The target is a bacterial NusB/RsmB/TIM44 domain-containing protein.

Target sequence: MNVKQRINARKVILSYIYQYCFFNNLQSQDLVAVESLFIGNIFKTDNERFDTAKKDYLKDIKAYLKGPETEEDLLAFVDLFFNERDKEDIDFDYMAKIGLTFVKHIPEITDKVNALTESFKFDQMDTIDQALFILGYTERIELETPKEILINEMIELAKRYSDDGSPKLLNGIMHKIVNNIS

Starting minibinder sequence: DEDKEERFDLLTESFKYIVEDLFGFDDDDVEALEKVEKAVLSKKSVTRKDIRKLVREGFGDLDSEKIEIITPFLRIVVAWRFRYKIAKDVSDDD

The predicted pose of the binder on its target:
């Protein structure tokens, strides 16, 4: 494992956590409407690439609602979106440690964030910010990443993938959460 | 790389064909859908409430049925676009 492989793995698992949060935040009727568009014989096309994209998409929705139960679930996600060369640059052991545990930590990180905010709650945050808090908290519990490095990595991810206000939000709240884990 | 971006574009195109043929979207509705899609995808991050708000702003209050068809699709397009962005970041720059 090298630093590049770890940094790439954080980006990849952040994407998975984002998808999990996104699909689990959808209402039941939203999912039924989307499935009706794709599962039924709603469109017929001679374009095999449309049919492949449709199948991949439906498989993704079902997987994200459930969350990853095995390393194979995480490998399926990686196989959909990363070429074979880039897969070698991903620290999969890190992905597995985070990916197989983050769901169980969501209630606690939700409560901790809600205790530190007065004007908004975790479920009202942007999905990417939710994913960043879940990732940072899960890594703090499951690995031995030094606190200062962990916080800096979450801030860098926020700068790249979230709104301009998110790095300041994460810096303020994440420091308190990471330092108050007991 | 190009194949994954093209696959995502084909998924979006198939949705446009479906809404025209099955839900009666005319050319003005498809143009509004494209504007809403661009507005959603221009943001680094969006909530599901933000997507619904942007759909309402693009179509106005004239057709709540079309809003309910489009909103879940755009939420999913955003989720797919984020994965593509991550894959490209890992591929291009490490």
């Amino acid at each position: 494992m090298n630093v590049k492989q770890r940094i790439n793995a954080r980006k990849v698992i952040l994407s998975y956590i984002y998808q999990y949060c996104f699909f689990n935040n959808l209402q039941s009727q939203d999912l039924v409407a989307v499935e009706s568009l794709f599962i039924g014989n709603i469109f017929k096309t001679d374009n095999e690439r449309f049919d492949t994209a449709k199948k991949d998409y439906l498989k993704d929705i079902k997987a994200y609602l459930k969350g990853p139960e095995t390393e194979e679930d995480l490998l399926a996600f990686v196989d959909l979106f990363f070429n074979e060369r880039d897969k070698e640059d991903i620290d999969f052991d890190y992905m597995a440690k985070i990916g197989l545990t983050f769901v169980k930590h969501i209630p606690e990180i939700t409560d901790k964030v809600n205790a530190l905010t007065e004007s908004f709650k975790f479920d009202q945050m942007d999905t990417i910010d939710q994913a960043l808090f879940i990732l940072g908290y899960t890594e703090r519990i499951e690995l031995e990443t030094p606190k200062e490095i962990l916080i800096n990595e979450m801030i860098e991810l926020a700068k790249r993938y979230s709104d301009d206000g998110s790095p300041k939000l994460l810096n303020g709240i994440m420091h308190k959460i990471v330092n108050n884990i007991s | 790389d190009e194949d994954k971006e093209e696959r995502f574009d084909l998924l979006t195109e198939s949705f446009k064909y479906i809404v025209e043929d099955l839900f009666g979207f005319d050319d003005d509705d498809v143009e509004a859908l494209e504007k809403v899609e661009k507005a959603v995808l221009s943001k680094k991050s969006v909530t599901r409430k933000d997507i619904r708000k942007l759909v309402r702003e693009g179509f106005g209050d004239l057709d709540s049925e079309k809003i309910e068809i489009i909103t879940p699709f755009l939420r999913i397009v955003v989720a797919w676009r984020f994965r593509y962005k991550i894959a490209k970041d890992v591929s291009d720059d490490d």

All structures and changes in binding described here are computed predictions, and none has been checked by experiment.

## Variant 1: T47S

T47S leaves the score essentially unchanged. The starting design has no reliably modelled binding position, and the new serine, in a binder loop, only grazes target Asp126. The starting sequence remains the working design.

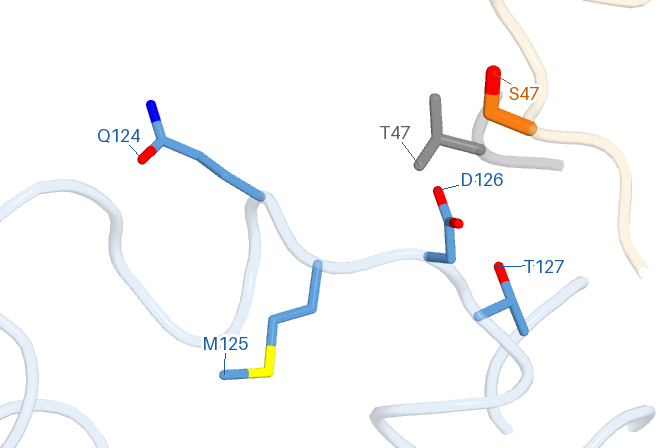
T47S near target Met125, Asp126 and Thr127, with the old side chain in gray, the new one in orange and target residues in blue. These views use one predicted model apiece and draw its polar contacts as dashes; the text follows the consensus of the predictions, so the two can differ.

## Variant 2: A79F

A79F gives a better predicted binder. The complex now has a defined arrangement, with Phe79 on binder helix 4 lying against target Tyr18, Gln19, Phe22 and Phe23. A phenyl ring can cover much more of this largely aromatic patch than alanine's methyl group, and probably anchors the helix. The edit enters the working design.

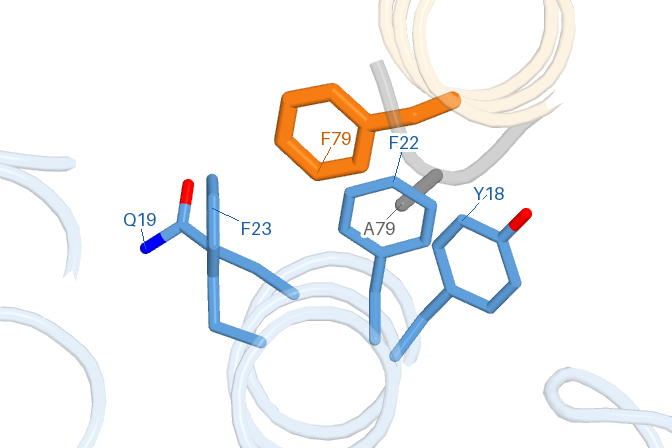
A79F with target Tyr18, Gln19, Phe22 and Phe23.

## Variant 3: F82I + K85R

With F82I + K85R, the modelled interface improves. On helix 4, Phe82 touched target Leu14, Ser15, Tyr18, Ile128 and Tyr161, whereas isoleucine retains only Tyr18. Arg85 stays against target Tyr161 and near the like-charged Arg160, but lacks the lysine's hydrogen bond to the Arg160 backbone. Elsewhere, binder Val90 gains target Val12. These mostly reduced contacts do not explain the gain, and neither edit can be credited alone. Both are kept.

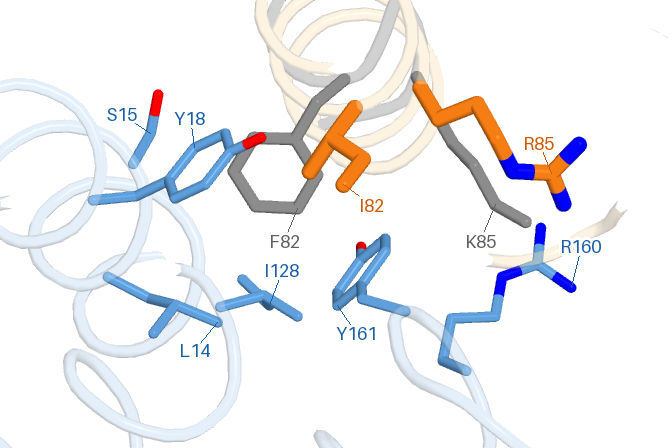
F82I + K85R with target Leu14, Ser15, Tyr18, Ile128, Arg160 and Tyr161.

## Variant 4: S14V + F15I

S14V + F15I is superior by the score. On binder helix 1, Ser14 had no persistent partner, while valine rests on target Phe50. Position 15 loses its contact with target Leu37 and finds no stable replacement. Binder Ser45 and Arg48 gain hydrogen bonds to target Asp126 and Gln27, respectively, and binder Pro72 meets target Gln29. Nonpolar cover for Phe50 may contribute, although the edits are not tested separately. Both carry forward.

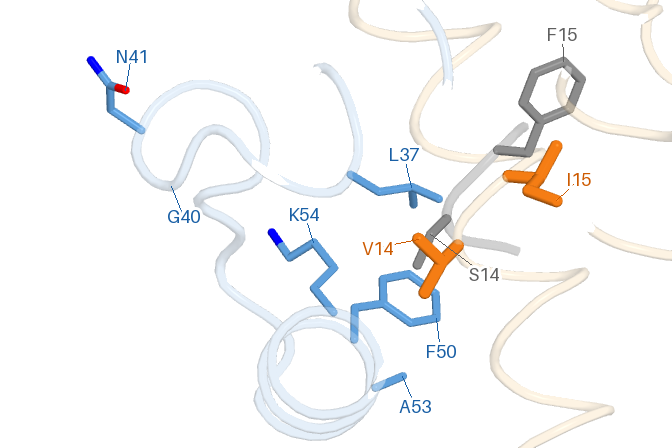
S14V + F15I with target residues including Leu37, Asn41 and Phe50.

## Variant 5: F8Y + E68K

F8Y + E68K yields a poorer predicted binder. Position 8 on helix 1 has no lasting target contact with either ring, and the charge reversal on helix 4 removes only a marginal contact with target Gln29. Binder Val14 and Ile18 gain target Leu37 and Ser36, but binder Leu11 leaves target Tyr57, and the loop residues Lys44 and Ser45 lose their polar links to target Asp164 and Asp126. The effect may therefore be indirect. Neither edit is kept.

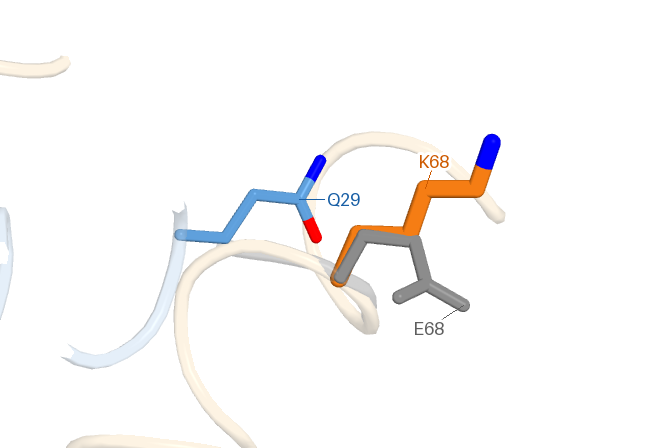
E68K near target Gln29.

## Variant 6: R7K + R75K

The modelled interface deteriorates with R7K + R75K. Arg7 on helix 1 formed a salt bridge with target Asp56, which lysine scarcely reaches. On helix 4, Lys75 preserves the bridge to target Asp30 and adds contact with Phe22. The binder loop carrying Lys44, Ser45 and Thr47 also loses contacts with target Asp164, Ser162 and Asp126. Arginine's longer reach may matter at position 7, though the pair leaves this uncertain. Both arginines stay.

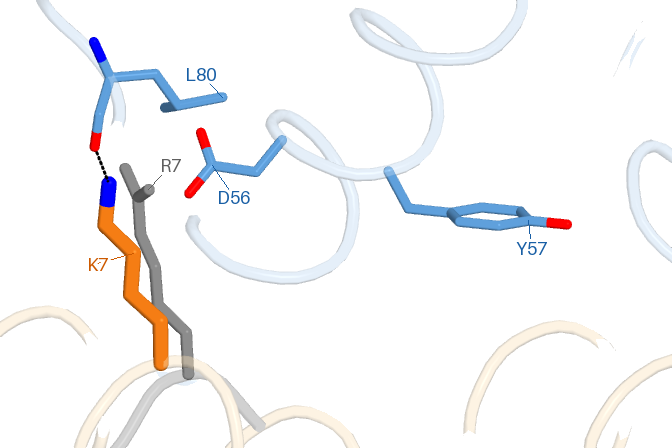
R7K with target Asp56, Tyr57 and Leu80.

## Variant 7: R48N

R48N is about level with the working design by the score. Arg48 on helix 3 made a hydrogen bond to target Gln27 and a salt bridge with Asp30; Asn48 instead bonds through its backbone to target Asp126. Binder Thr47 gains target Asp163, while binder Ser45 loses its bond to Asp126 and Pro72 leaves target Gln29. These polar contacts appear exchangeable, and the edit is not adopted.

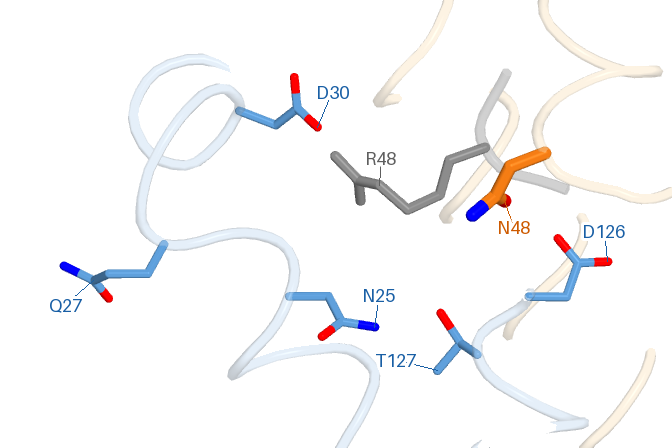
R48N with target residues including Gln27, Asp30 and Asp126.

## Variant 8: I82E

I82E produces a much poorer predicted binder. Ile82 lay against target Tyr18, but with glutamate the complex can no longer be modelled with confidence. Both phenylalanine and isoleucine support a defined interface here, which suggests that burying a carboxylate among these largely nonpolar neighbours is costly. Ile82 is retained.

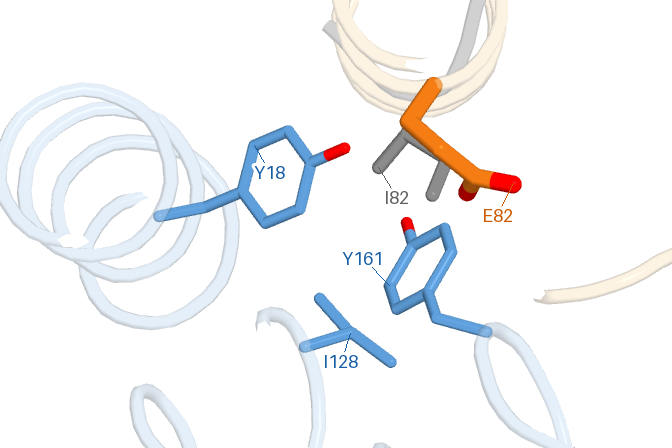
I82E with target Tyr18, Ile128 and Tyr161.

## Variant 9: L10F + F79N

L10F + F79N is far inferior by the score. No reliable binding arrangement remains, so the contact of Leu10 on helix 1 with target Arg49 is lost along with those of Phe79 in the aromatic patch. A small polar amide is probably a poor substitute for that ring, consistent with the earlier result for alanine, but Phe10 could also contribute. Both edits are discarded.

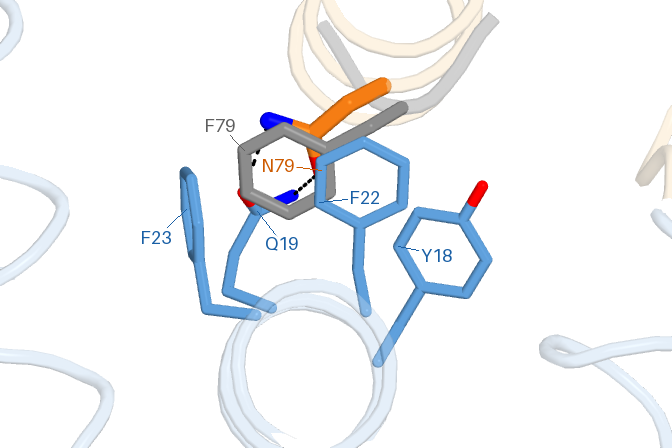
F79N with target Tyr18, Gln19, Phe22 and Phe23.

## Variant 10: L11Q

With L11Q, the modelled interface deteriorates. Leu11 on helix 1 rested against target Tyr57, whereas glutamine finds no consistent partner. Binder Ile76 also loses target Leu37. The tyrosine ring seems to favor a hydrophobic neighbour over an amide that needs hydrogen bonds, and the working design keeps leucine.

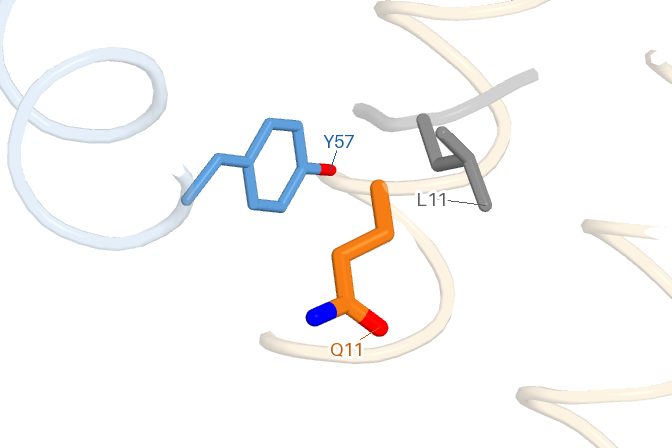
L11Q beside target Tyr57.

## Variant 11: P72L

P72L makes a better predicted binder. Pro72 on helix 4 touched target Gln29, Asp30 and Ala33; leucine keeps Asp30 and exchanges the others for Val34. The gain comes despite binder Arg48 losing target Gln27 and Asp30, and binder Ser45 leaving target Ser162. Hydrophobic contact with Val34 is a plausible cause, and removing proline may also steady the helix. Leu72 joins the working design.

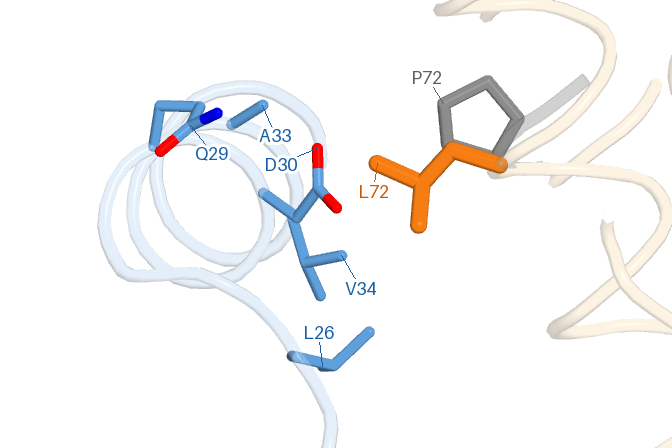
P72L with target Leu26, Gln29, Asp30, Ala33 and Val34.

## Variant 12: D89Y

The modelled interface deteriorates sharply with D89Y. Binder Asp89 on helix 4 formed a hydrogen bond to target Tyr161. Tyrosine touches target Arg160 and Tyr161 but lacks that bond, and neighbouring binder Val90 loses target Asn8 and Ile90. A new contact between binder Leu22 and target Leu37 does not compensate. A compact, negatively charged acceptor probably suits this site beside an arginine better than a bulky ring. Aspartate stays.

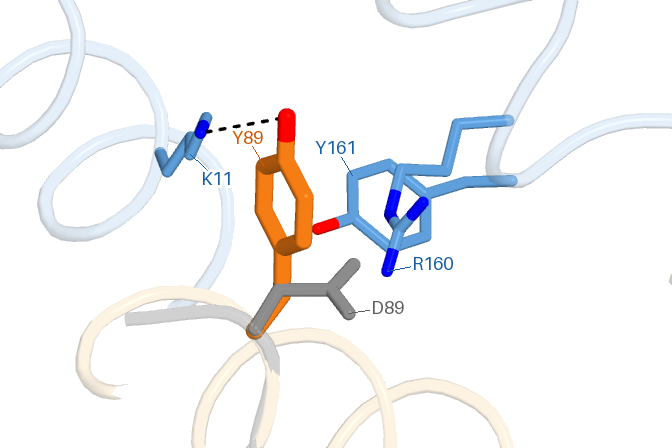
D89Y with target Lys11, Arg160 and Tyr161.

## Variant 13: Y17E + I76F

Y17E + I76F is superior by the score. On helix 1, glutamate gives up most of Tyr17's contact with target Phe50. On helix 4, Phe76 keeps the isoleucine's partners, target Phe22 and Val34, and extends to Phe23, Phe38 and Tyr57. Binder Ile82 also gains target Ile128. Fuller occupation of the aromatic pocket is the likelier explanation, although this variant does not separate the edits. Both are carried forward.

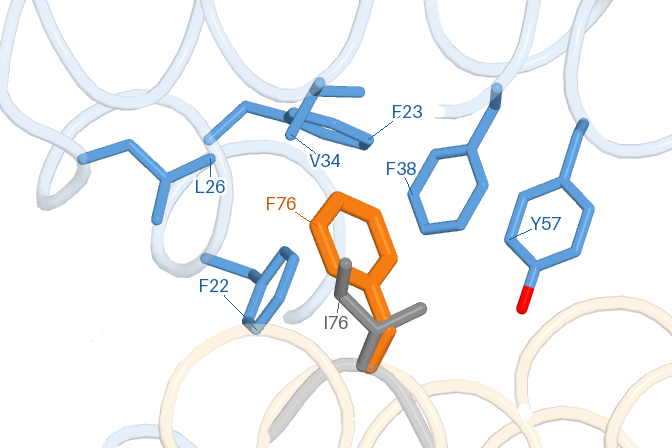
I76F with target Phe22, Phe23, Leu26, Val34, Phe38 and Tyr57.

## Variant 14: D93N

D93N is neither a clearly better nor a clearly poorer predicted binder. Asp93, in the binder's terminal loop, had no regular partner, while asparagine touches target Lys4. Binder Phe76 trades target Val34 for Leu26, and binder Leu10 and Trp80 lose target Arg49 and Tyr57, respectively. The charge at this peripheral position seems to matter little, and the edit is not retained.

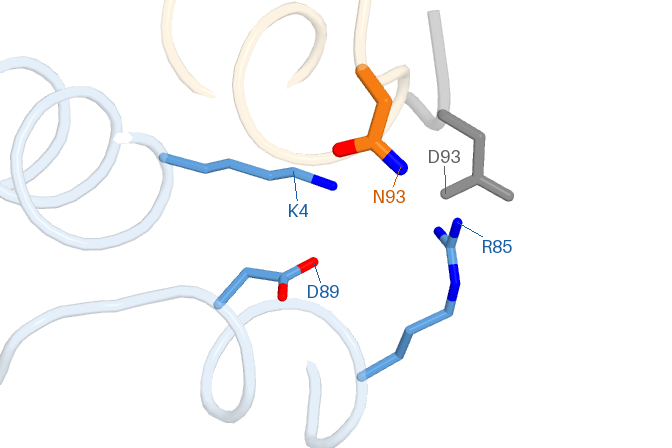
D93N near target Lys4, Arg85 and Asp89.

## Variant 15: F76A

F76A is inferior by the score. Where the ring engaged target Phe22, Phe23, Val34, Phe38 and Tyr57, alanine only brushes Phe22. This single edit shows that the side chain contributes in the model, presumably by filling hydrophobic space that a methyl group leaves empty. Phe76 remains.

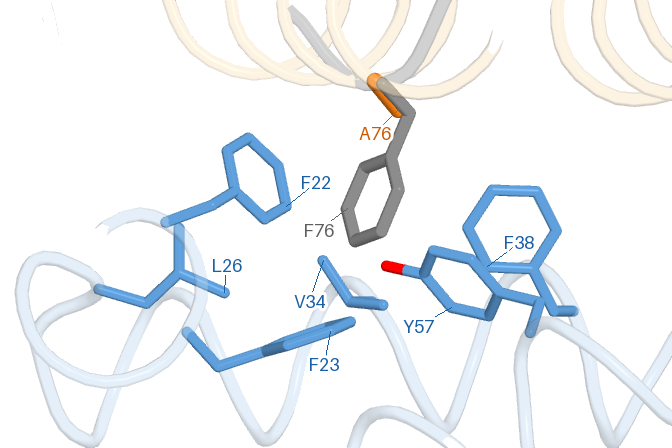
F76A with target Phe22, Phe23, Val34, Phe38 and Tyr57.

## Variant 16: F76I + S91E

F76I + S91E gives a poorer predicted binder. Isoleucine makes only glancing contact with target Phe22, Val34 and Tyr57. Farther along helix 4, Glu91 replaces serine's hydrogen bond to target Asp86 with a close approach of like charges. Binder Val90 loses target Ile90, and binder Ile18 shifts from target Asn41 to Phe43. New polar links from binder Lys4 and Glu6 to the target's Phe81 backbone and Arg49 do not offset the changes. Looser packing and repulsion may both contribute, and neither edit is kept.

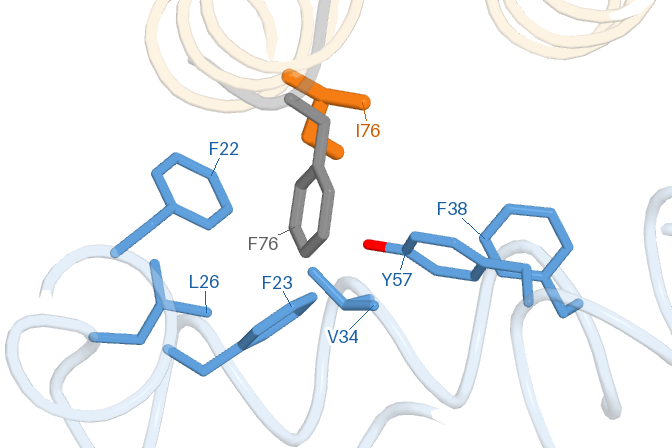
F76I with target Phe22, Phe23, Val34, Phe38 and Tyr57.

## Final design and target preferences

The best design overall is variant 13, which combines S14V + F15I + Y17E + P72L + I76F + A79F + F82I + K85R. It is a far better predicted binder than the starting sequence, and its interface is modelled with confidence.

Final sequence: DEDKEERFDLLTEVIKEIVEDLFGFDDDDVEALEKVEKAVLSKKSVTRKDIRKLVREGFGDLDSEKIEIITLFLRFVVFWRIRYRIAKDVSDDD

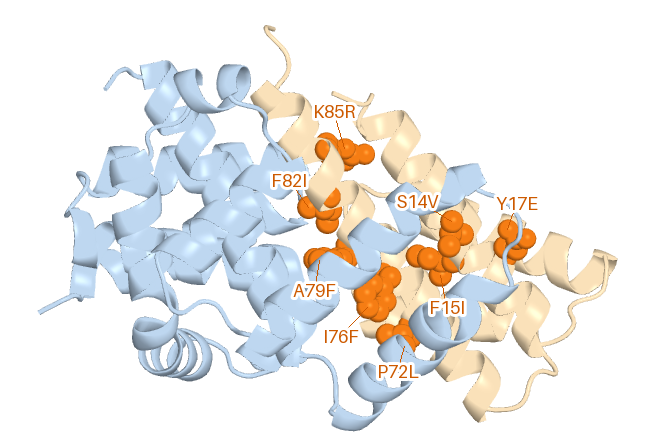
The whole final complex, with the target in pale blue, the binder in pale orange and side chains that differ from the start as orange spheres.

The predictions favor a hydrophobic face on binder helix 4. Phenylalanines at positions 76 and 79 cover the target surface formed by Tyr18, Phe22, Phe23, Val34, Phe38 and Tyr57, flanked by leucine at 72 and a nonpolar residue at 82. Helix 1 extends this face, with Leu11 on target Tyr57, Val14 on Phe50 and, in the final model, Ile15 on Phe38 and Tyr57. Of these helix 1 residues, only Leu11 is tested alone.

Around this core, the models favor matched polar partners. Binder Asp89 forms a hydrogen bond to target Tyr161 and, in the final model, a salt bridge with Arg160. Paired edits give weaker support for binder Arg7 opposite target Asp56 and Ser91 opposite Asp86. The substitutions tried at binder positions 47, 48 and 93 make little difference.

The predictions argue against small side chains at binder positions 76 and 79, a polar amide at 11, a negative charge at 82 and a bulky ring at 89. An acidic residue facing target Asp86 is probably also best avoided.